The target was a zinc-finger domain-containing protein from Streptomyces, possibly a single domain of it, with this sequence: MTDKPSRLELLYFARRVIVQQAQTSLAQLDRWISVEKEREAARRRAEDRRPPPPEWLLERGIGAESPPALIHQGGCAMADGVRIQPISEGQARRALYEHVEACPFCNPDTALHFVPE

Its site comprised an N-terminal loop and an adjoining helical surface, where a hydrophobic patch lay between basic and polar residues. The starting design was an 80-residue minibinder: SEMIKALIEGNKTLIKLTKDEEVKAAARQDIENLEEYLQLEEAFKDDNDDEVDEILAFVATRFYLHFMRLKALVIRELAQ

Backbone model:
């Protein structure tokens, strides 16, 4: 014969039901939060879909042939205008090896650890 | 007690309809608790105790609201 439950046991049952239902509700809400965080991150990635800024820039000189004049790091304040061309690290190293000057403002040769022969 | 039995059957129906394992688990847990509710209701039926009746009504309201929440989730899932 099972003992009759007490009023206190009934109150603990009521409390357990509330706790369990709250836990399932919070779990669902946490899933919605997680989905929304991913949606926000995806919107940021779409907004930033442009290629990353180039790390190296070539400035060409004035005149016929527009010869290479300076190498800059990406973001250099002195690399401004229409004669600026993005280049790869390999292209920057080749240009420095071929005696194109390093910009004295951003020192791309130091950043590349370039030591001319 | 008739409402409680209907809630048990309602939760069983949600389990059959949903593919969401967390909804199934919540509905199964509610079914277990609703079956315990019926046992407690029977154990107290002859006491004529207004405070017990109030506690039981409070808990029954919680089961109803939680069932409606789970039902809303399943209806939205099925509309996809």
């Amino acid at each position: 014969m099972t003992d009759k439950p007490s009023r206190l046991e009934l109150l603990y049952f009521a409390r357990r039901v509330i706790v369990q239902q709250a836990q399932t509700s919070l779990a669902q809400l946490d899933r919605w939060i997680s989905v929304e965080k991913e949606r926000e991150a995806a919107r940021r990635r779409a907004e930033d879909r442009r290629p990353p800024p180039p790390e190296w820039l070539l400035e060409r000189g004035i005149g016929a042939e527009s010869p290479p004049a300076l190498i800059h790091q990406g973001g250099c304040a002195m690399a401004d205008g229409v004669r600026i061309q993005p280049i790869s690290e390999g292209q920057a190293r080749r240009a420095l090896y071929e005696h194109v000057e390093a910009c004295p403002f951003c020192n791309p040769d130091t950043a590349l650890h370039f030591v001319p022969e | 007690s008739e409402m409680i039995k209907a809630l048990i059957e309602g939760n069983k129906t949600l389990i059959k309809l949903t593919k969401d394992e967390e909804v199934k688990a919540a509905a199964r847990q509610d079914i277990e608790n609703l079956e315990e509710y019926l046992q407690l209701e029977e154990a107290f039926k002859d006491d004529n105790d207004d405070e017990v009746d109030e506690i039981l009504a409070f808990v029954a309201t919680r089961f109803y609201l939680h069932f409606m929440r789970l039902k809303a989730l399943v209806i939205r899932e099925l509309a996809q």

Binder helices 2 and 3 covered target Leu10, Phe13 and Val17, while acidic side chains formed salt bridges with target Lys4, Arg7, Arg16 and Arg31. All structures and outcomes were computed rather than measured, and real binding may differ.

Applied to the starting design, F44Y was predicted to disfavor binding. In helix 2, tyrosine kept the phenylalanine's contacts with target Lys4, Pro5 and Leu10 and added a hydrogen bond to the Pro5 backbone. Binder Ala43 lost contact with that proline, suggesting that accommodating the hydroxyl disturbed nearby packing.

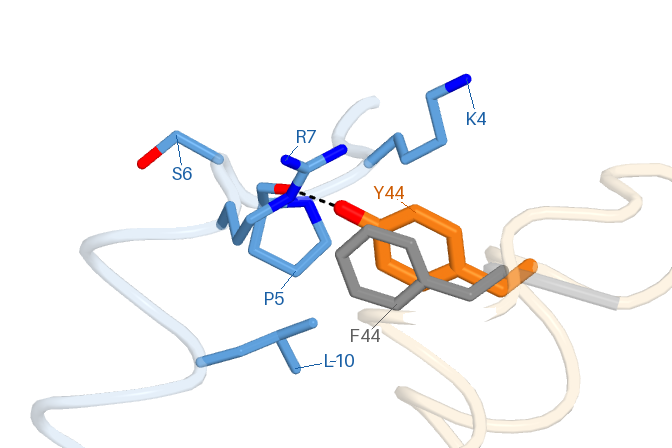
F44Y, with the old side chain gray, the new one orange, and target Lys4, Pro5, Ser6, Arg7 and Leu10 blue. Each close-up shows one of several predicted models, with close polar atoms joined by dashes; the text counts only contacts that most of the models share.

With A26H+A43E introduced, predicted affinity fell sharply. These helix 2 alanines had rested against target Thr24 and Pro5, respectively, and the variant could not be placed reliably on the target. Either site may have lacked room for a larger residue.

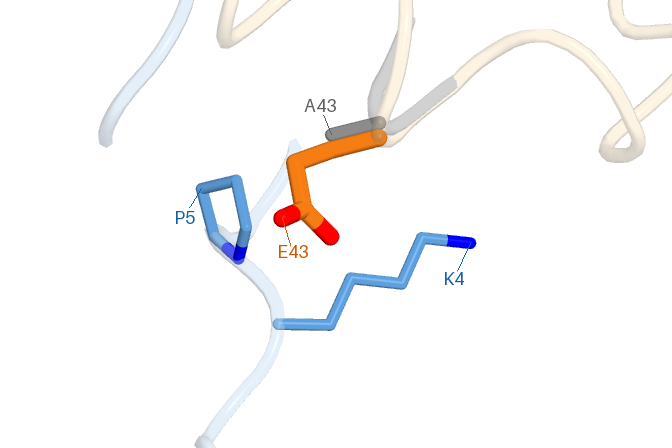
A43E beside target Lys4 and Pro5.

Against the running best, L40F left predicted binding essentially unchanged and was not retained. The helix 2 phenylalanine covered target Pro5, Leu10 and Phe13, as leucine had, and also reached Glu9. Either hydrophobic residue apparently suited this patch.

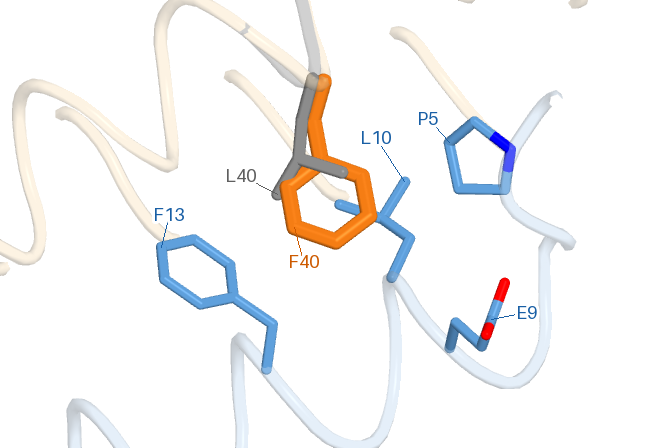
L40F with target Pro5, Glu9, Leu10 and Phe13.

Modeling suggested that, upon Q29R+V52M, the binder lost much of its affinity. Binder Gln29 in helix 2 had contacted target Gln20, and Val52 in helix 3 had contacted target Leu10. No dependable complex emerged, so the effects of added charge and longer side chains could not be separated.

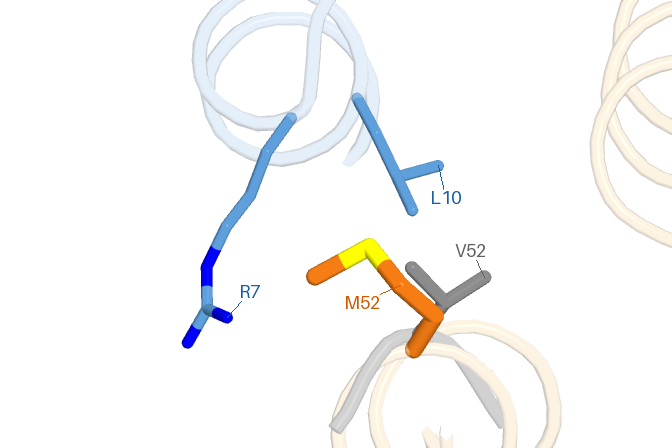
V52M near target Arg7 and Leu10.

Applied to the running best, N33R disfavored binding in the model. Arginine preserved this helix 2 position's packing against target Phe13 and Val17 and its hydrogen bond to Gln20. However, it brought a positive charge close to target Arg16, making repulsion a likely cause.

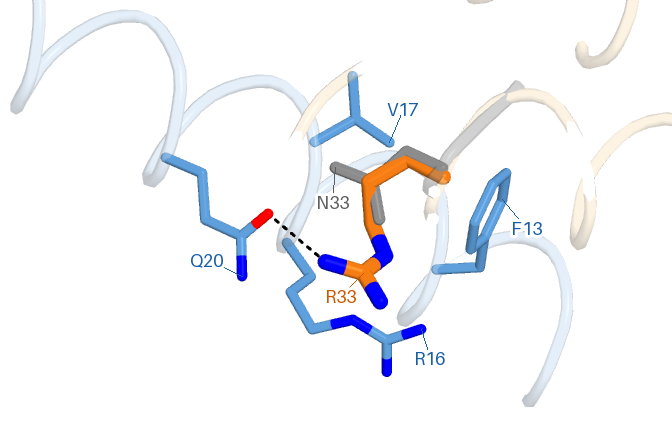
N33R among target Phe13, Arg16, Val17 and Gln20.

With I55K+R69P introduced into helix 3, computed affinity dropped steeply. Binder Ile55 had covered target Leu10 and Leu11, and Arg69 had met target Ser25, but the variant's binding geometry was uncertain. A charge against the leucines, a helix-distorting proline, or both could have been responsible.

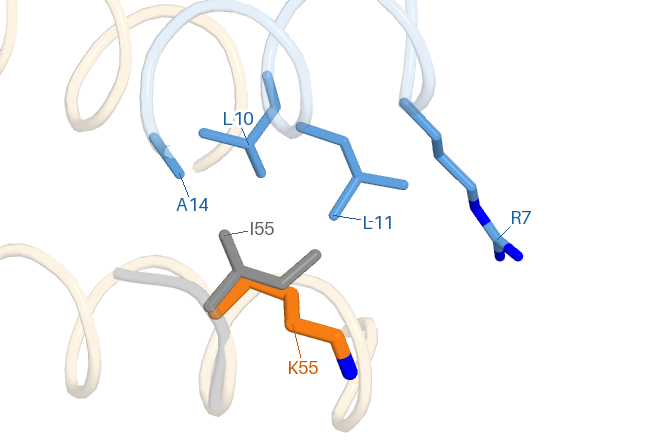
I55K with target Arg7, Leu10, Leu11 and Ala14.

E22K+D47W was predicted to yield a far poorer binder than the running best. Binder Glu22 in helix 2 and Asp47 in the following loop had paired with target Arg31 and Lys4, respectively. No reliable arrangement was found, plausibly because both acids were removed and one was replaced by a positive charge.

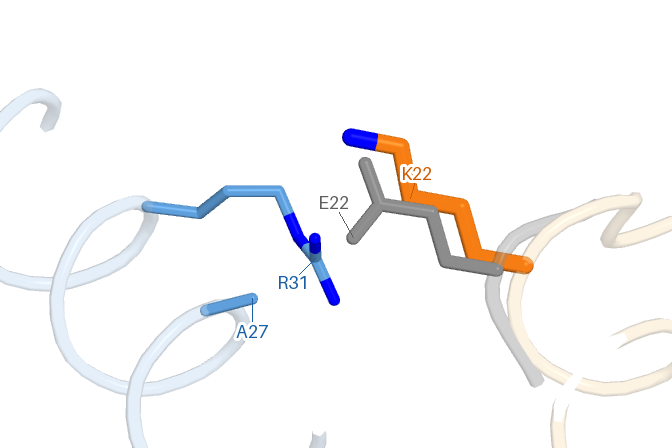
E22K near target Ala27 and Arg31.

Modeling suggested that the binder gained affinity upon R62S, and this variant became the running best. Both side chains at this helix 3 position only grazed target Ile18 and Gln21, and binder Arg69 lost its packing against target Ser25. The contacts did not explain the gain, although removing a positive charge near an arginine-rich target may have helped.

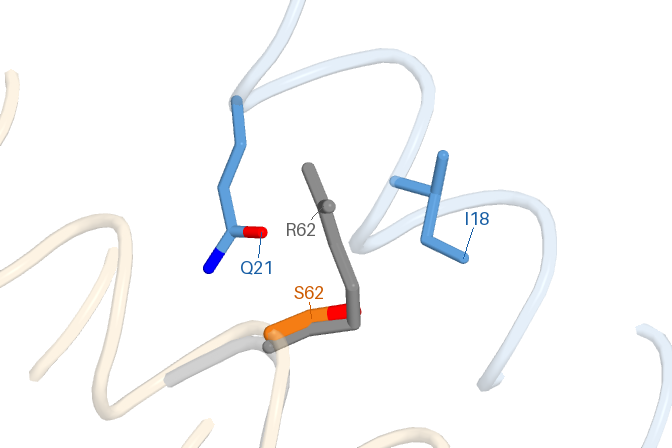
R62S beside target Ile18 and Gln21.

Applied on top of R62S, E22L+L40F was predicted to favor binding, and both substitutions were carried forward. Binder Leu22 gave up the glutamate's salt bridge but lay against target Ala27, Gln28 and Arg31, while binder Asp20 took over pairing with that arginine. Phe40 again added target Glu9 to its contacts, and binder Leu56 reached target Leu10. The earlier neutrality of L40F pointed toward the broader packing of Leu22, but E22L was never tested alone.

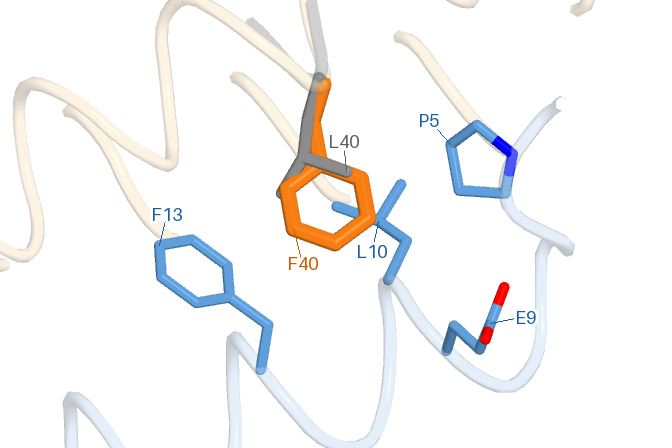
L40F amid target Pro5, Glu9, Leu10 and Phe13.

With H66F introduced, predicted affinity held steady. Either ring at this helix 3 position lay against target Gln21 and Thr24, suggesting that histidine's polarity was dispensable. A new contact from binder Leu22 to target Thr24 and a hydrogen bond from binder Asp30 to target Gln21 brought no evident benefit.

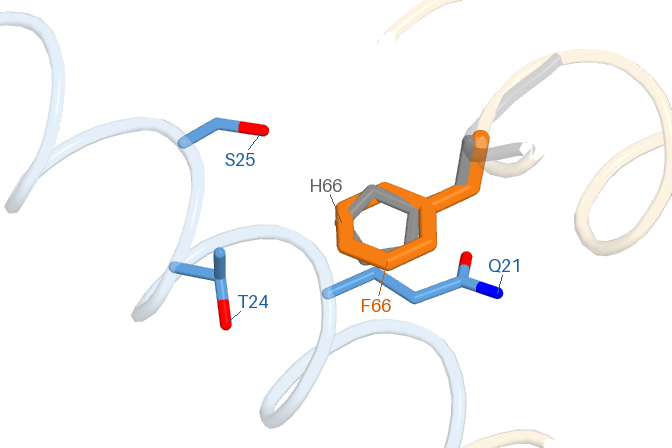
H66F with target Gln21, Thr24 and Ser25.

Against the running best, S62A+R76K was predicted to give an equivalent binder. Alanine, like serine, scarcely reached target Ile18 and Gln21, while lysine farther along helix 3 lost the arginine's marginal contact with target Trp32. The earlier gain at position 62 therefore probably reflected removal of arginine more than addition of a hydroxyl.

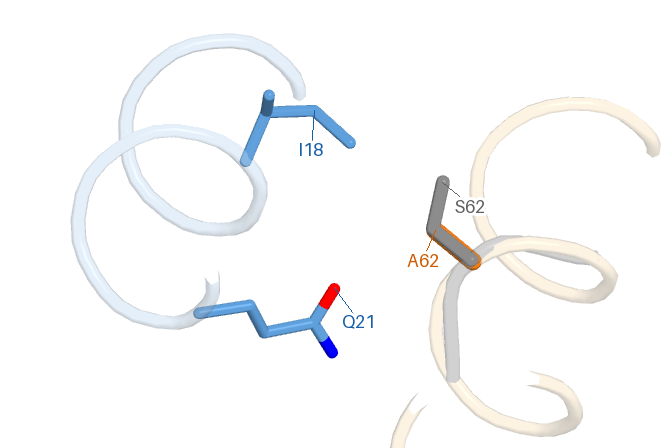
S62A near target Ile18 and Gln21.

Modeling suggested that, upon F44Y+V52A, the binder retained its affinity. Tyr44 kept contact with target Lys4 but traded packing against Pro5 and Leu10 for hydrogen bonds to the backbone of Pro5, Ser6 and Arg7. Binder position 52 was now peripheral with either side chain, and Ile55 and Val59 gained contacts with target Arg7 and Val17, respectively. The better tolerance of tyrosine could have come from V52A or from the substitutions already adopted.

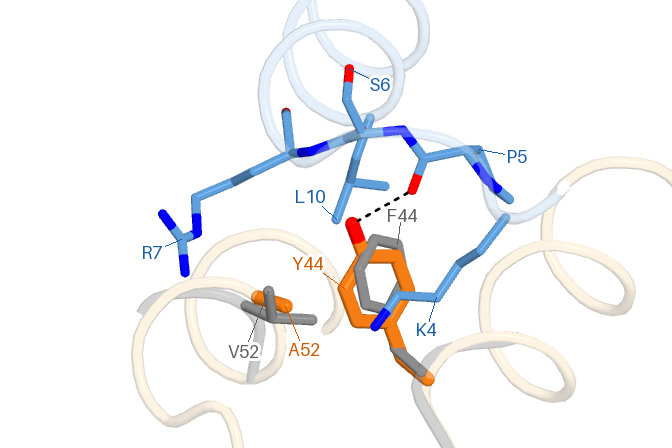
F44Y+V52A with target Lys4, Pro5, Ser6, Arg7 and Leu10.

Applied to the running best, I55M+L70F in helix 3 was binding-neutral in the model. Methionine preserved the hydrophobic cover of target Leu10 and Leu11, and Phe70 engaged target Thr24 more fully than leucine had. Among other shifts, binder Phe44 and His66 lost contact with target Leu10 and Thr24, respectively, so gains and losses may have cancelled.

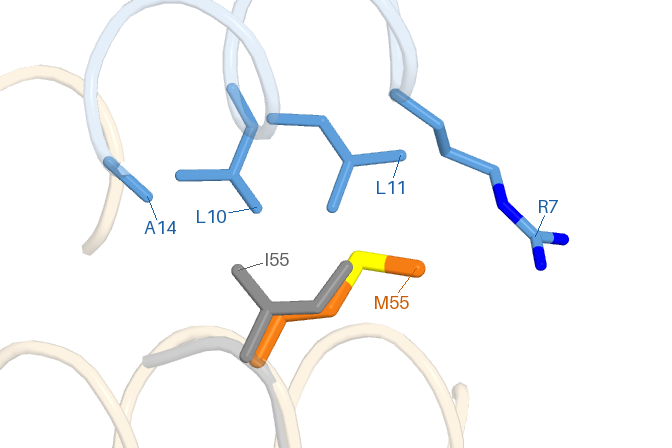
I55M beside target Arg7, Leu10, Leu11 and Ala14.

With E51Y introduced, computed affinity stayed about level. Tyrosine forfeited this helix 3 position's salt bridge to target Arg7 but still lay against that residue. Either the charge pair contributed little or aromatic packing compensated.

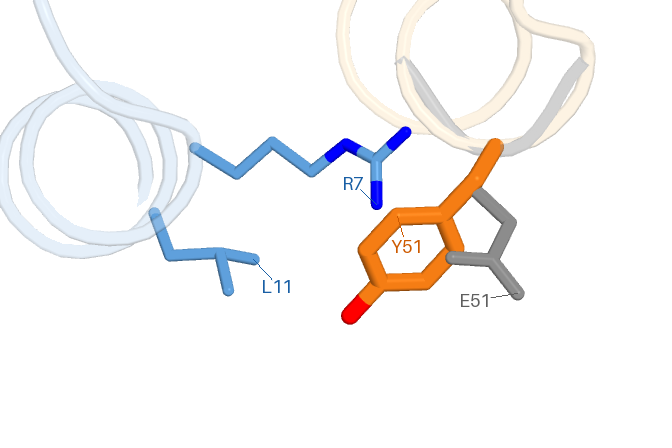
E51Y near target Arg7 and Leu11.

Against the running best, F63S was predicted to leave binding much the same. Helix 3 lost a ring contact with target Val17, while binder Ser63 and Ser62 both formed hydrogen bonds to target Gln21. These may have offset both that loss and the separation of binder Asn33 and Leu56 from target Phe13 and Leu10.

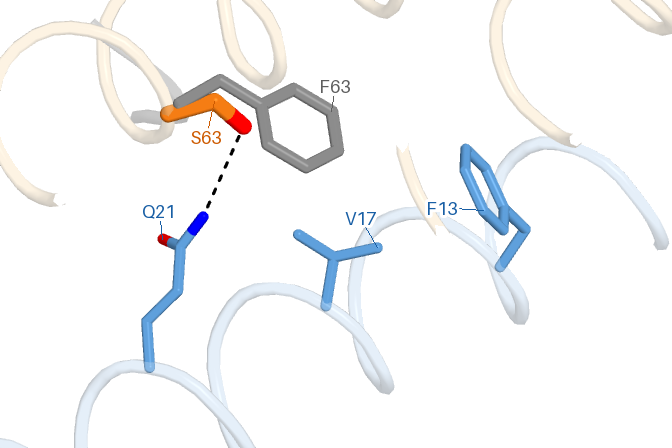
F63S with target Phe13, Val17 and Gln21.

Modeling suggested that the binder lost affinity upon R69P. In the running best, Arg69 donated a hydrogen bond to target Ser25, whereas proline made no consistent contact. Proline also lacks the amide hydrogen that stabilizes a helix and may have distorted helix 3. A new hydrogen bond from binder His66 to the backbone of target Gln21 apparently did not compensate.

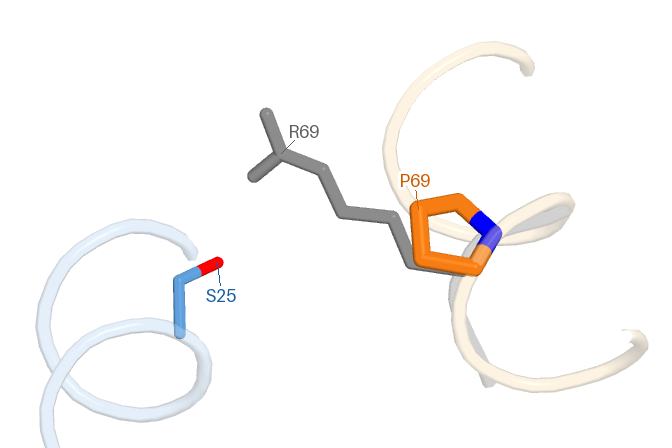
R69P beside target Ser25.

Applied to the running best, F63R was predicted to strongly disfavor binding. Arginine kept the contact with target Val17 and formed a hydrogen bond to Gln21. Changes elsewhere matched those of the neutral F63S, so the contacts did not explain the penalty. The cost may have come from placing a bulky, charged group beside the hydrophobic patch.

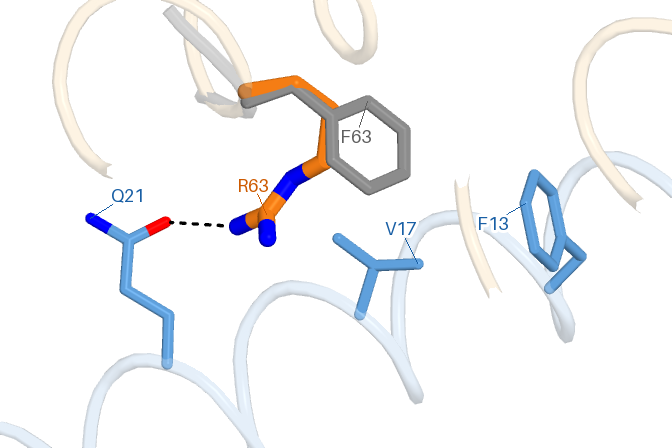
F63R with target Phe13, Val17 and Gln21.

The best design overall carried E22L+L40F+R62S. It had a confidently modeled interface and was predicted to bind far better than the starting design. Its sequence was: SEMIKALIEGNKTLIKLTKDELVKAAARQDIENLEEYLQFEEAFKDDNDDEVDEILAFVATSFYLHFMRLKALVIRELAQ

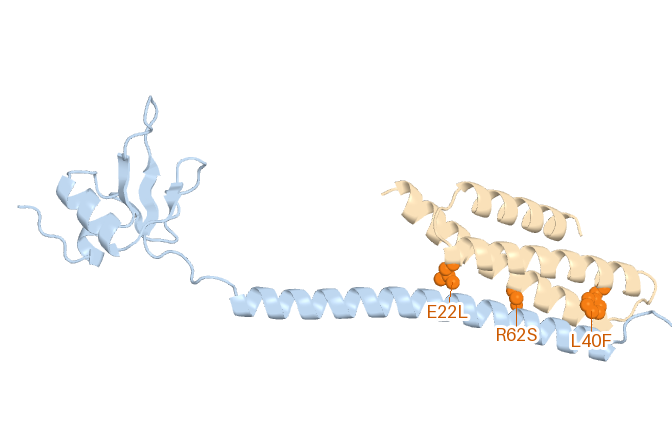
The final complex, with the target pale blue, the binder pale orange, and the side chains of E22L+L40F+R62S as orange spheres.

Overall, the predictions favored hydrophobic side chains at binder positions 40, 44, 55 and 56 around target Leu10, with Tyr37, Phe58 and Val59 extending the cover over target Phe13, Ile18 and Ala14. Acidic Asp20, Glu36, Asp47 and Asp49 complemented the target's basic residues, although their individual contributions were not isolated, and the acid at position 51 was replaceable by tyrosine. Leucine at 22 was favored together with phenylalanine at 40, as were neutral asparagine at 33 and a small uncharged residue at 62. Position 63 accepted phenylalanine or serine, and position 66 histidine or phenylalanine.

The predictions argued against arginine at binder positions 33, 62 and 63 and proline at 69. Less certainly, because the evidence came from paired substitutions, they also discouraged enlarging Ala26, Ala43 or Val52, removing the acid at 47, and placing positive charge at 22, 29 or 55.